Designing a minibinder against a DUF1330 domain-containing protein

The target is a DUF1330 domain-containing protein from Hyphomicrobiales.

Target sequence: MPAYVVIEVEVTEPAAYEEYRSQVPATIQKHGGKPLARGFTERLEGDTPFDRMSVIEFPDAETARTWFGSDEVRILNAMRQKSARSSAKLIVPS

Starting binder: NLAEKYFKKEMSRILEAVLDYAQEKYGPEVARKILKKVIKLDKKSKNKAFAFLKKLKKEFDAQ

The two are predicted to dock like this:
């Protein structure tokens, strides 16, 4: 069953963030992931700083965990954390 | 503050649009060169980086 990684972002350093963003698609494809949606968000309810969201589909949760924890993506995750306020969550199928 | 938050959000919006257009139209090498120039300008002045991006966005929109 598919699993989904949801990444929420408020960019704090636009140029540095683009260095991260430009490299991510190749890693998603390499691990068999599929970007489903991305964009700026409109707050419907709640009080969080995030104004961008990405949703990435993987074939299963283990594949998503392997992608997120890979050496290559750990470097990119550090770049994201330095250039944005960000969270990442995995939706695991029941 | 709200003014700084608005500036960063708007700069991020324009930068993403410019880089996506450049990659689509001219290829990844051109997009990377634009990003490197933005980084260099940003080190000197955020206003100069933003002015460059707004001008480039306007040029791309005119095509």
């Amino acid at each position: 069953m598919p699993a989904y990684v949801v990444i929420e972002v408020e960019v704090t350093e636009p140029a540095a963030y683009e260095e991260y963003r430009s490299q991510v698609p190749a890693t998603i494809q390499k691990h068999g992931g599929k970007p489903l949606a991305r964009g700026f968000t409109e707050r419907l309810e709640g009080d969080t700083p995030f104004d961008r969201m990405s949703v990435i589909e993987f074939p299963d949760a283990e594949t998503a965990r392997t992608w997120f924890g890979s050496d290559e993506v750990r470097i990119l995750n550090a770049m994201r954390q330095k250039s944005a306020r960000s969270s990442a969550k995995l939706i695991v199928p029941s | 503050n709200l003014a700084e938050k608005y500036f960063k959000k708007e700069m991020s919006r324009i930068l993403e649009a410019v880089l996506d257009y450049a990659q689509e139209k001219y290829g990844p090498e051109v997009a990377r060169k634009i990003l490197k120039k933005v980084i260099k300008l940003d080190k000197k002045s955020k206003n100069k980086a933003f002015a460059f991006l707004k001008k480039l966005k306007k040029e791309f929109d005119a095509q």

All structures and binding effects here are computed, and only experiments could confirm them.

1. The first mutant carries I39K in binder helix 2, where the isoleucine rests against target E19. The result is a predicted gain, and this mutant becomes the current lead. K39 lies against target A15 and E19 and forms a salt bridge with E19, while binder D42 no longer sits near the like charge of target E13. A better charge match with this acidic patch may contribute.

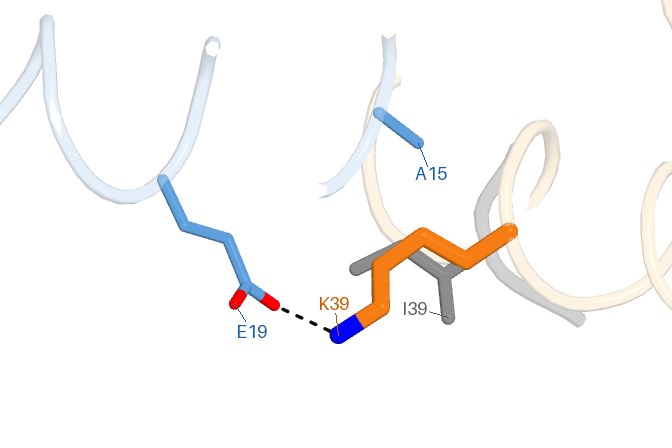
I39K beside target A15 and E19, with the old side chain gray, the new one orange and target residues blue. Throughout, dashed lines are the polar contacts of just the one model drawn; the text goes by what most predictions agree on, which may be fewer bonds.

2. V38L enlarges a helix 2 residue that only grazes target A15. Computed binding goes down, so valine stays. The leucine makes no more contact with A15 than valine does, and the contacts leave the loss unexplained.

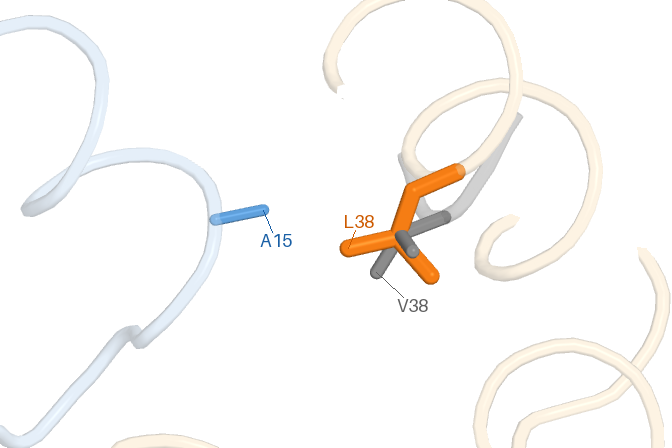
V38L near target A15.

3. This mutant combines K8I, E16Y and K39T. In helix 1, binder K8 hydrogen-bonds to the backbone of target T12, and binder E16 forms salt bridges with target R21, R38 and R52, touches F40 and lies near E18. Binder K39 pairs with target E19. The predicted loss is large, and the current lead stands. The mutant cannot be placed reliably on the target. Each substitution removes a charge from the interface, but this result cannot divide the blame.

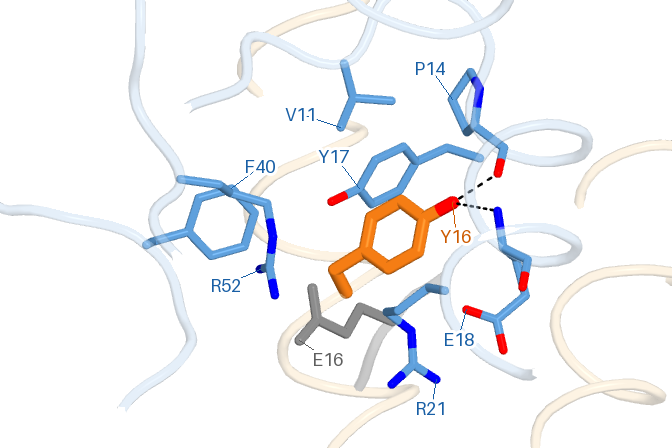
E16Y among target V11, P14, Y17, E18, R21, F40 and R52.

4. K8Y replaces the lysine bonded to target T12, and E16D shortens the acid lying among the target arginines. Together they give a predicted loss, and neither is kept. Y8 only brushes target T12 and P14, without the hydrogen bond. D16 still pairs with target R21 and R52, but loses R38 and remains near the negative charge of E18. Either change could be responsible.

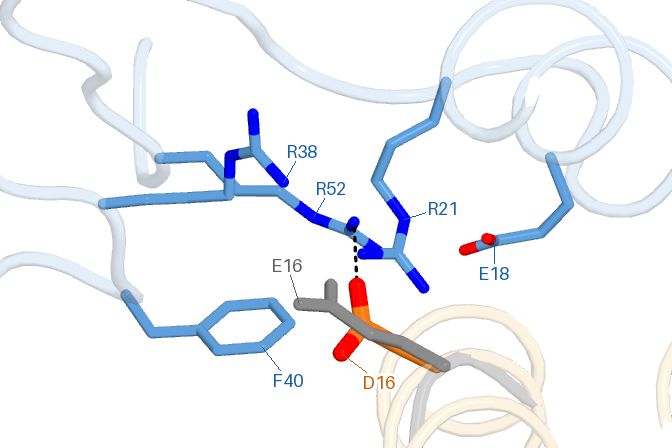
E16D with target E18, R21, R38, F40 and R52.

5. Next come K5I and L19Q in helix 1. Binder K5 is near the like charge of target R85, and binder L19 leans on target E18. Computed binding goes down sharply, and the pair is dropped. I5 has no lasting contact, while Q19 still meets E18. Binder K8 and K39 lose their packing against target T12 and E19, respectively, which suggests that the fit loosens beyond the substituted sites.

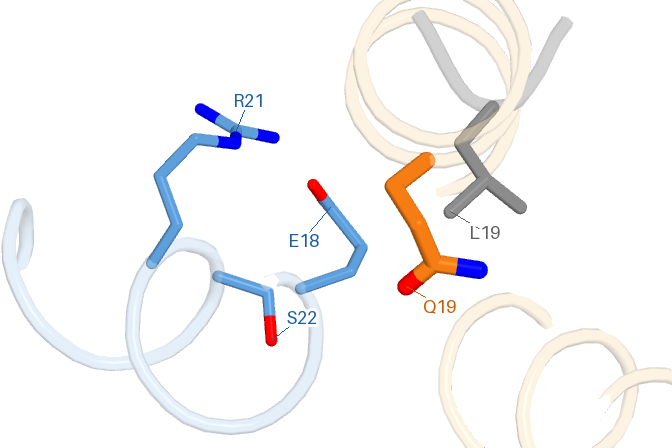
L19Q beside target E18, R21 and S22.

6. S12H, R13L and L19K all alter helix 1. Binder S12 nestles against target V11 and P14 and hydrogen-bonds to R52, while binder R13 and L19 touch target F40 and E18, respectively. A large predicted loss leaves the current lead in place. No dependable bound arrangement emerges. Histidine may be too bulky for the serine's site, though its effect is not isolated.

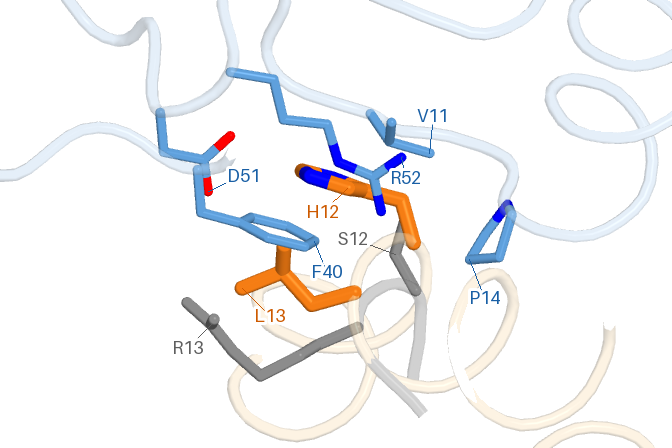
S12H and R13L overlaid on the earlier design's pose, with target V11, P14, F40, D51 and R52.

7. E16Y now appears alone, replacing the glutamate that pairs with target R21, R38 and R52. Computed binding goes far down, and the substitution is discarded. Again the binder's placement is uncertain, so this substitution is enough to cause the kind of failure seen in mutant 3. A plausible reason is that the aromatic ring cannot fit among the long, charged target side chains.

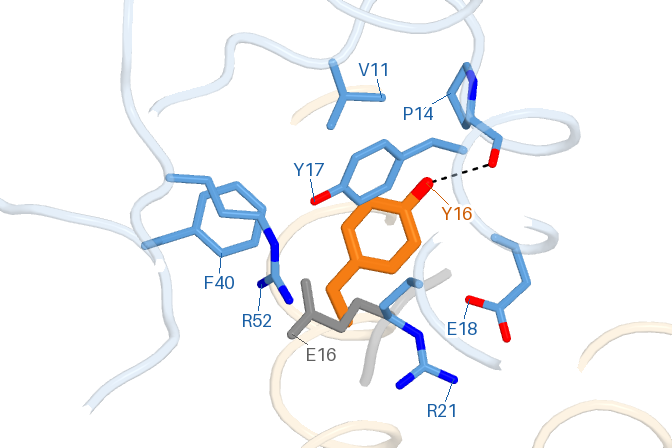
E16Y surrounded by target V11, P14, Y17, E18, R21, F40 and R52.

8. K9R, M11A and L35F span the first two helices. Binder K9 touches target D51, binder M11 touches target P14, and binder L35 sits against target A15, E18 and E19. This mutant shows a large predicted loss and is set aside. Its modelled complex is too uncertain to interpret. Lost packing at position 11 and crowding at position 35 are both possible causes.

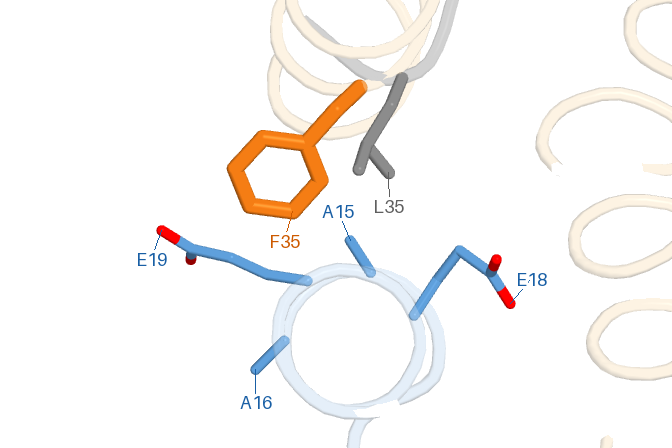
L35F with target A15, A16, E18 and E19.

9. K5N changes the lysine near target R85, and L19E changes the leucine resting on target E18. Computed binding goes down steeply, so neither is carried forward. The binder finds no convincing position on the target. An acid at position 19 would probably repel E18, although the asparagine may also matter.

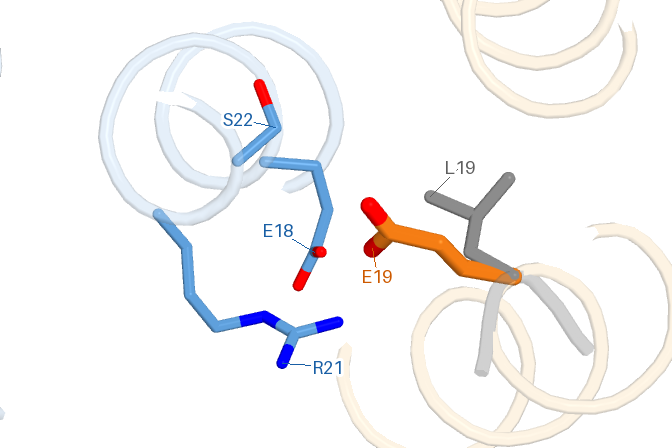
L19E superimposed on the earlier design's pose, near target E18, R21 and S22.

10. M11F, D20Y and Y26L come together in helix 1. Binder M11 contacts target P14, binder D20 forms salt bridges with target R21 and R38, and binder Y26 has no consistent partner on the target. The outcome is a large predicted loss, and the current lead is retained. F11 still meets P14 and L26 stays out of contact, but Y20 merely lies against R38. Binder E16 also loses its bridge to target R21, and binder K9 leaves target D51. Disrupted charge pairing is a likely contributor.

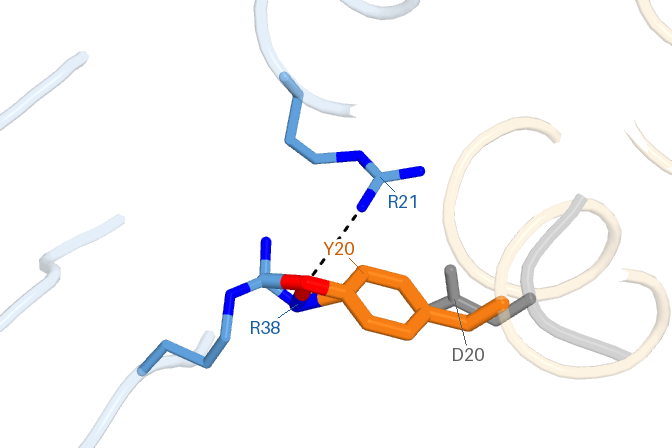
D20Y facing target R21 and R38.

11. D20L changes only the aspartate paired with target R21 and R38. Computed binding goes down, and D20 stays. Leucine hardly reaches either arginine, and the bridge from binder E16 to target R21 disappears again. Both replacements at position 20 suggest that the aspartate supplies a useful charge and helps hold R21 in place for a neighbour.

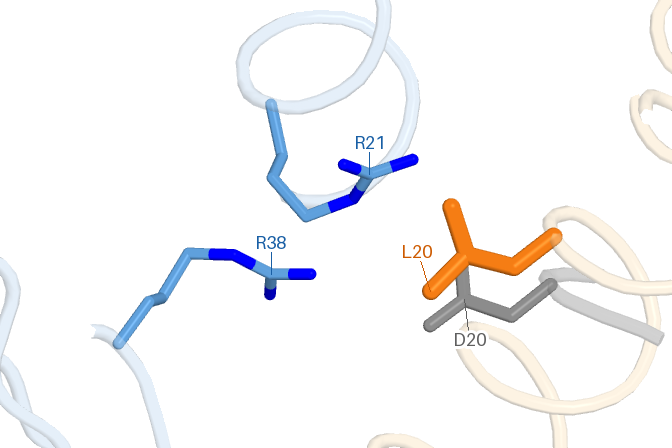
D20L facing target R21 and R38.

12. E16S puts a small, neutral side chain in place of the glutamate that bridges to target R21, R38 and R52 and lies close to E18. The mutant gives a predicted gain and becomes the current lead. S16 hydrogen-bonds to target E18 and R52 and has a backbone hydrogen bond with R21. Binder K8 also gains a salt bridge to target E13. Serine probably helps by turning a repulsion from E18 into a hydrogen bond, without tyrosine's bulk. Salt bridges can thus be dispensable when a like charge sits beside them.

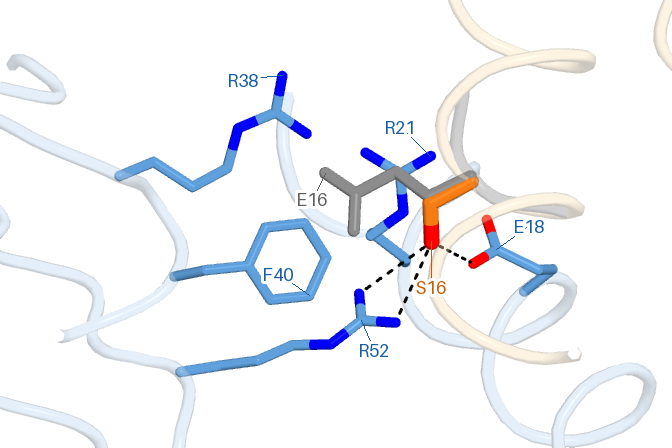
E16S among target E18, R21, R38, F40 and R52.

13. K39V replaces the lysine that touches target A15 and pairs with target E19. Computed binding is essentially unchanged, and the current lead keeps K39. Valine rests on E19. Binder K9 gains a salt bridge to target E10 and binder M11 meets target P14, while binder S12 loses its backbone bond with target R52 and binder L35 leaves A15. These shifts may cancel, and the charge at position 39 appears optional.

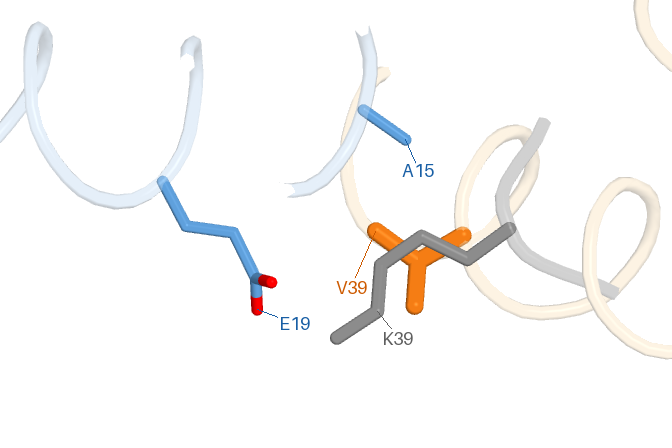
K39V next to target A15 and E19.

14. R13L and K39F replace the arginine lying on target F40 and the lysine paired with target E19. There is a large predicted loss, and both are discarded. No trustworthy complex is obtained. Since valine is tolerated at position 39, losing that charge alone is an unlikely cause. The ring's bulk or the removal of binder R13 is more plausible.

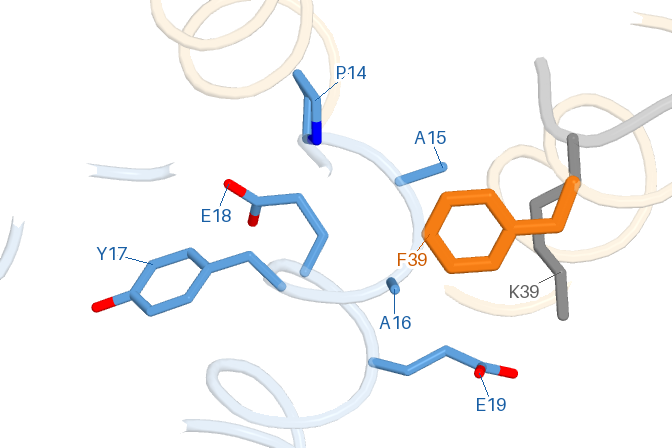
K39F overlaid on the earlier design's pose, with target P14, A15, A16, Y17, E18 and E19.

15. K8I is paired with D42Y. Binder K8 bonds to the backbone of target T12 and bridges to E13, whereas binder D42, in helix 2, has no stable target contact. Computed binding goes up, and both substitutions enter the current lead. I8 settles against target T12 and P14, while Y42 makes no persistent contact. Nonpolar packing on the proline may explain the gain, but so may removing an acid near an acidic target surface.

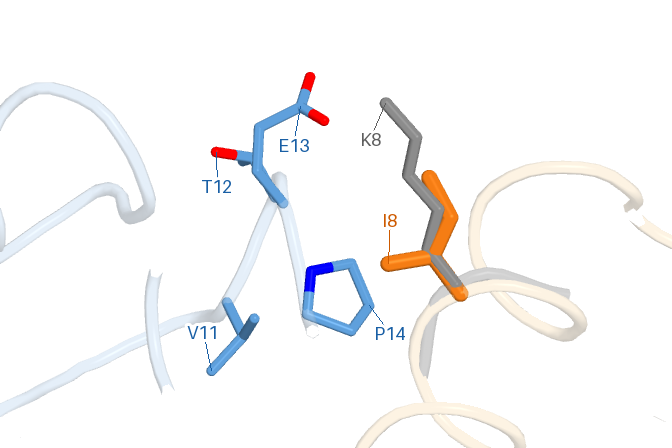
K8I alongside target V11, T12, E13 and P14.

16. M11L changes a helix 1 methionine that has no regular target contact in the current lead. Computed binding holds about level, so the substitution is not adopted here. L11 reaches target P14, and binder R13 gains a salt bridge to target D51. Added contacts do not always bring a predicted gain.

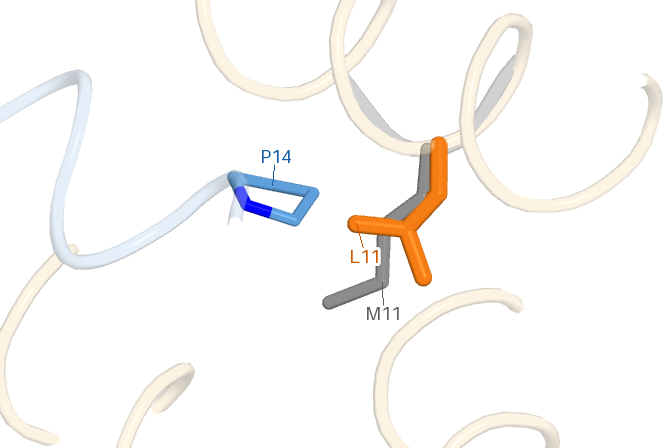
M11L near target P14.

17. S45D places an acid in a binder loop, where the serine has no sustained contact with the target. There is no appreciable change in predicted binding, and S45 stays. The aspartate also finds no partner, which probably explains its lack of effect.

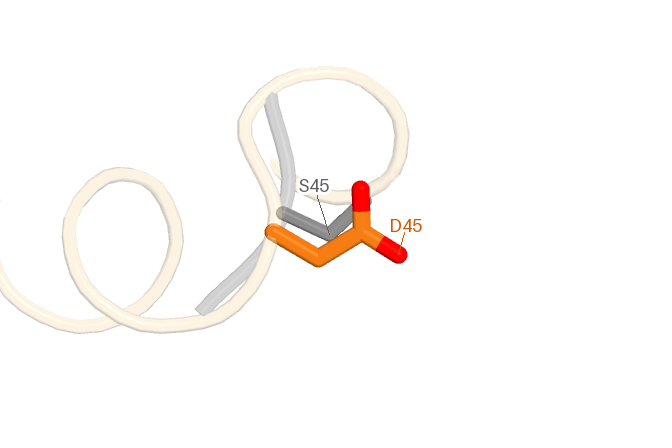
S45D, with no target residue near enough to draw.

18. L35F is now made alone, at the helix 2 leucine lying against target A15 and E18. The predicted loss is large, and leucine is retained. F35 keeps the E18 contact, but both it and binder K39 lose A15, and binder K5 moves away from target R85. The ring may wedge helix 2 off the target helix, which could also account for mutant 8.

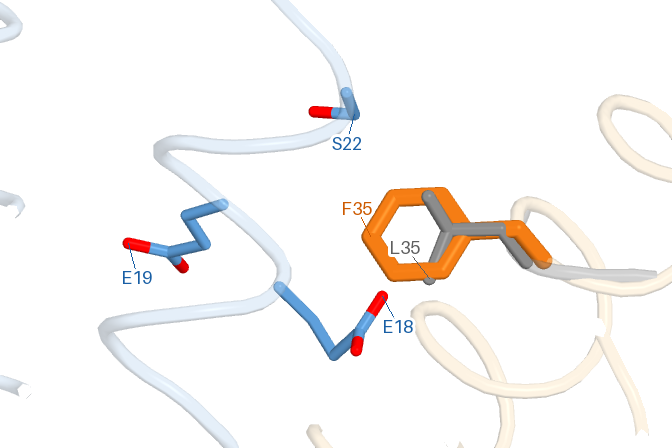
L35F with target E18, E19 and S22, the old binder superimposed on the new pose.

19. This mutant combines M11L, K39V and L53A. Binder K39 touches target A15 and pairs with E19, while binder M11 and L53, the latter in helix 3, lack steady contacts. Computed binding goes up, making this the current lead. L11 meets target P14, V39 meets target E19, and A53 stays out of contact. Binder Y42 now hydrogen-bonds to target E13 and lies over P14 and A15, although binder L35 loses A15. The newly engaged tyrosine may underlie the gain. M11L and K39V are each neutral alone, the latter in a binder without Y42, so the cause could be their combination in this setting, L53A, or both.

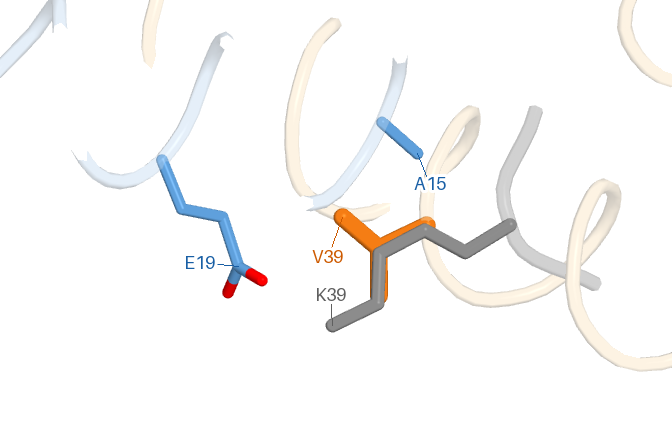
K39V against target A15 and E19.

Mutant 19 is the best design overall, with a large predicted gain over the start and a confidently modelled interface. Relative to the starting binder, it carries K8I, M11L, E16S, I39V, D42Y and L53A.

Final binder: NLAEKYFIKELSRILSAVLDYAQEKYGPEVARKILKKVVKLYKKSKNKAFAFAKKLKKEFDAQ

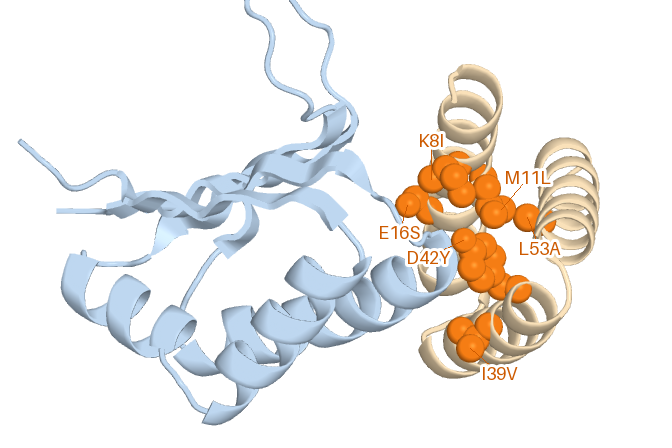
The final complex, with the target pale blue, the binder pale orange and side chains that differ from the start as orange spheres.

The predictions favor a binder that covers target P14 and its neighbours with nonpolar side chains. Binder I8, L11 and L15 do this, around a small S12 that also hydrogen-bonds to target R52. Facing the target arginines, they favor a small hydrogen-bonding residue at binder position 16, compatible with nearby target E18, and an acid at position 20 to pair with target R21. Binder R13 on target F40 and binder L19 on target E18 seem worth keeping, though both are replaced only alongside other substitutions.

In helix 2, the favored residues are leucine at 35 and valine or lysine at 39, set against the target helix bearing A15, E18 and E19. In the best design, V39 accompanies a Y42 that reaches target E13, P14 and A15. The clearest things to avoid are tyrosine at binder position 16 and phenylalanine at 35, followed by removal of the acid at 20 and leucine in place of valine at 38.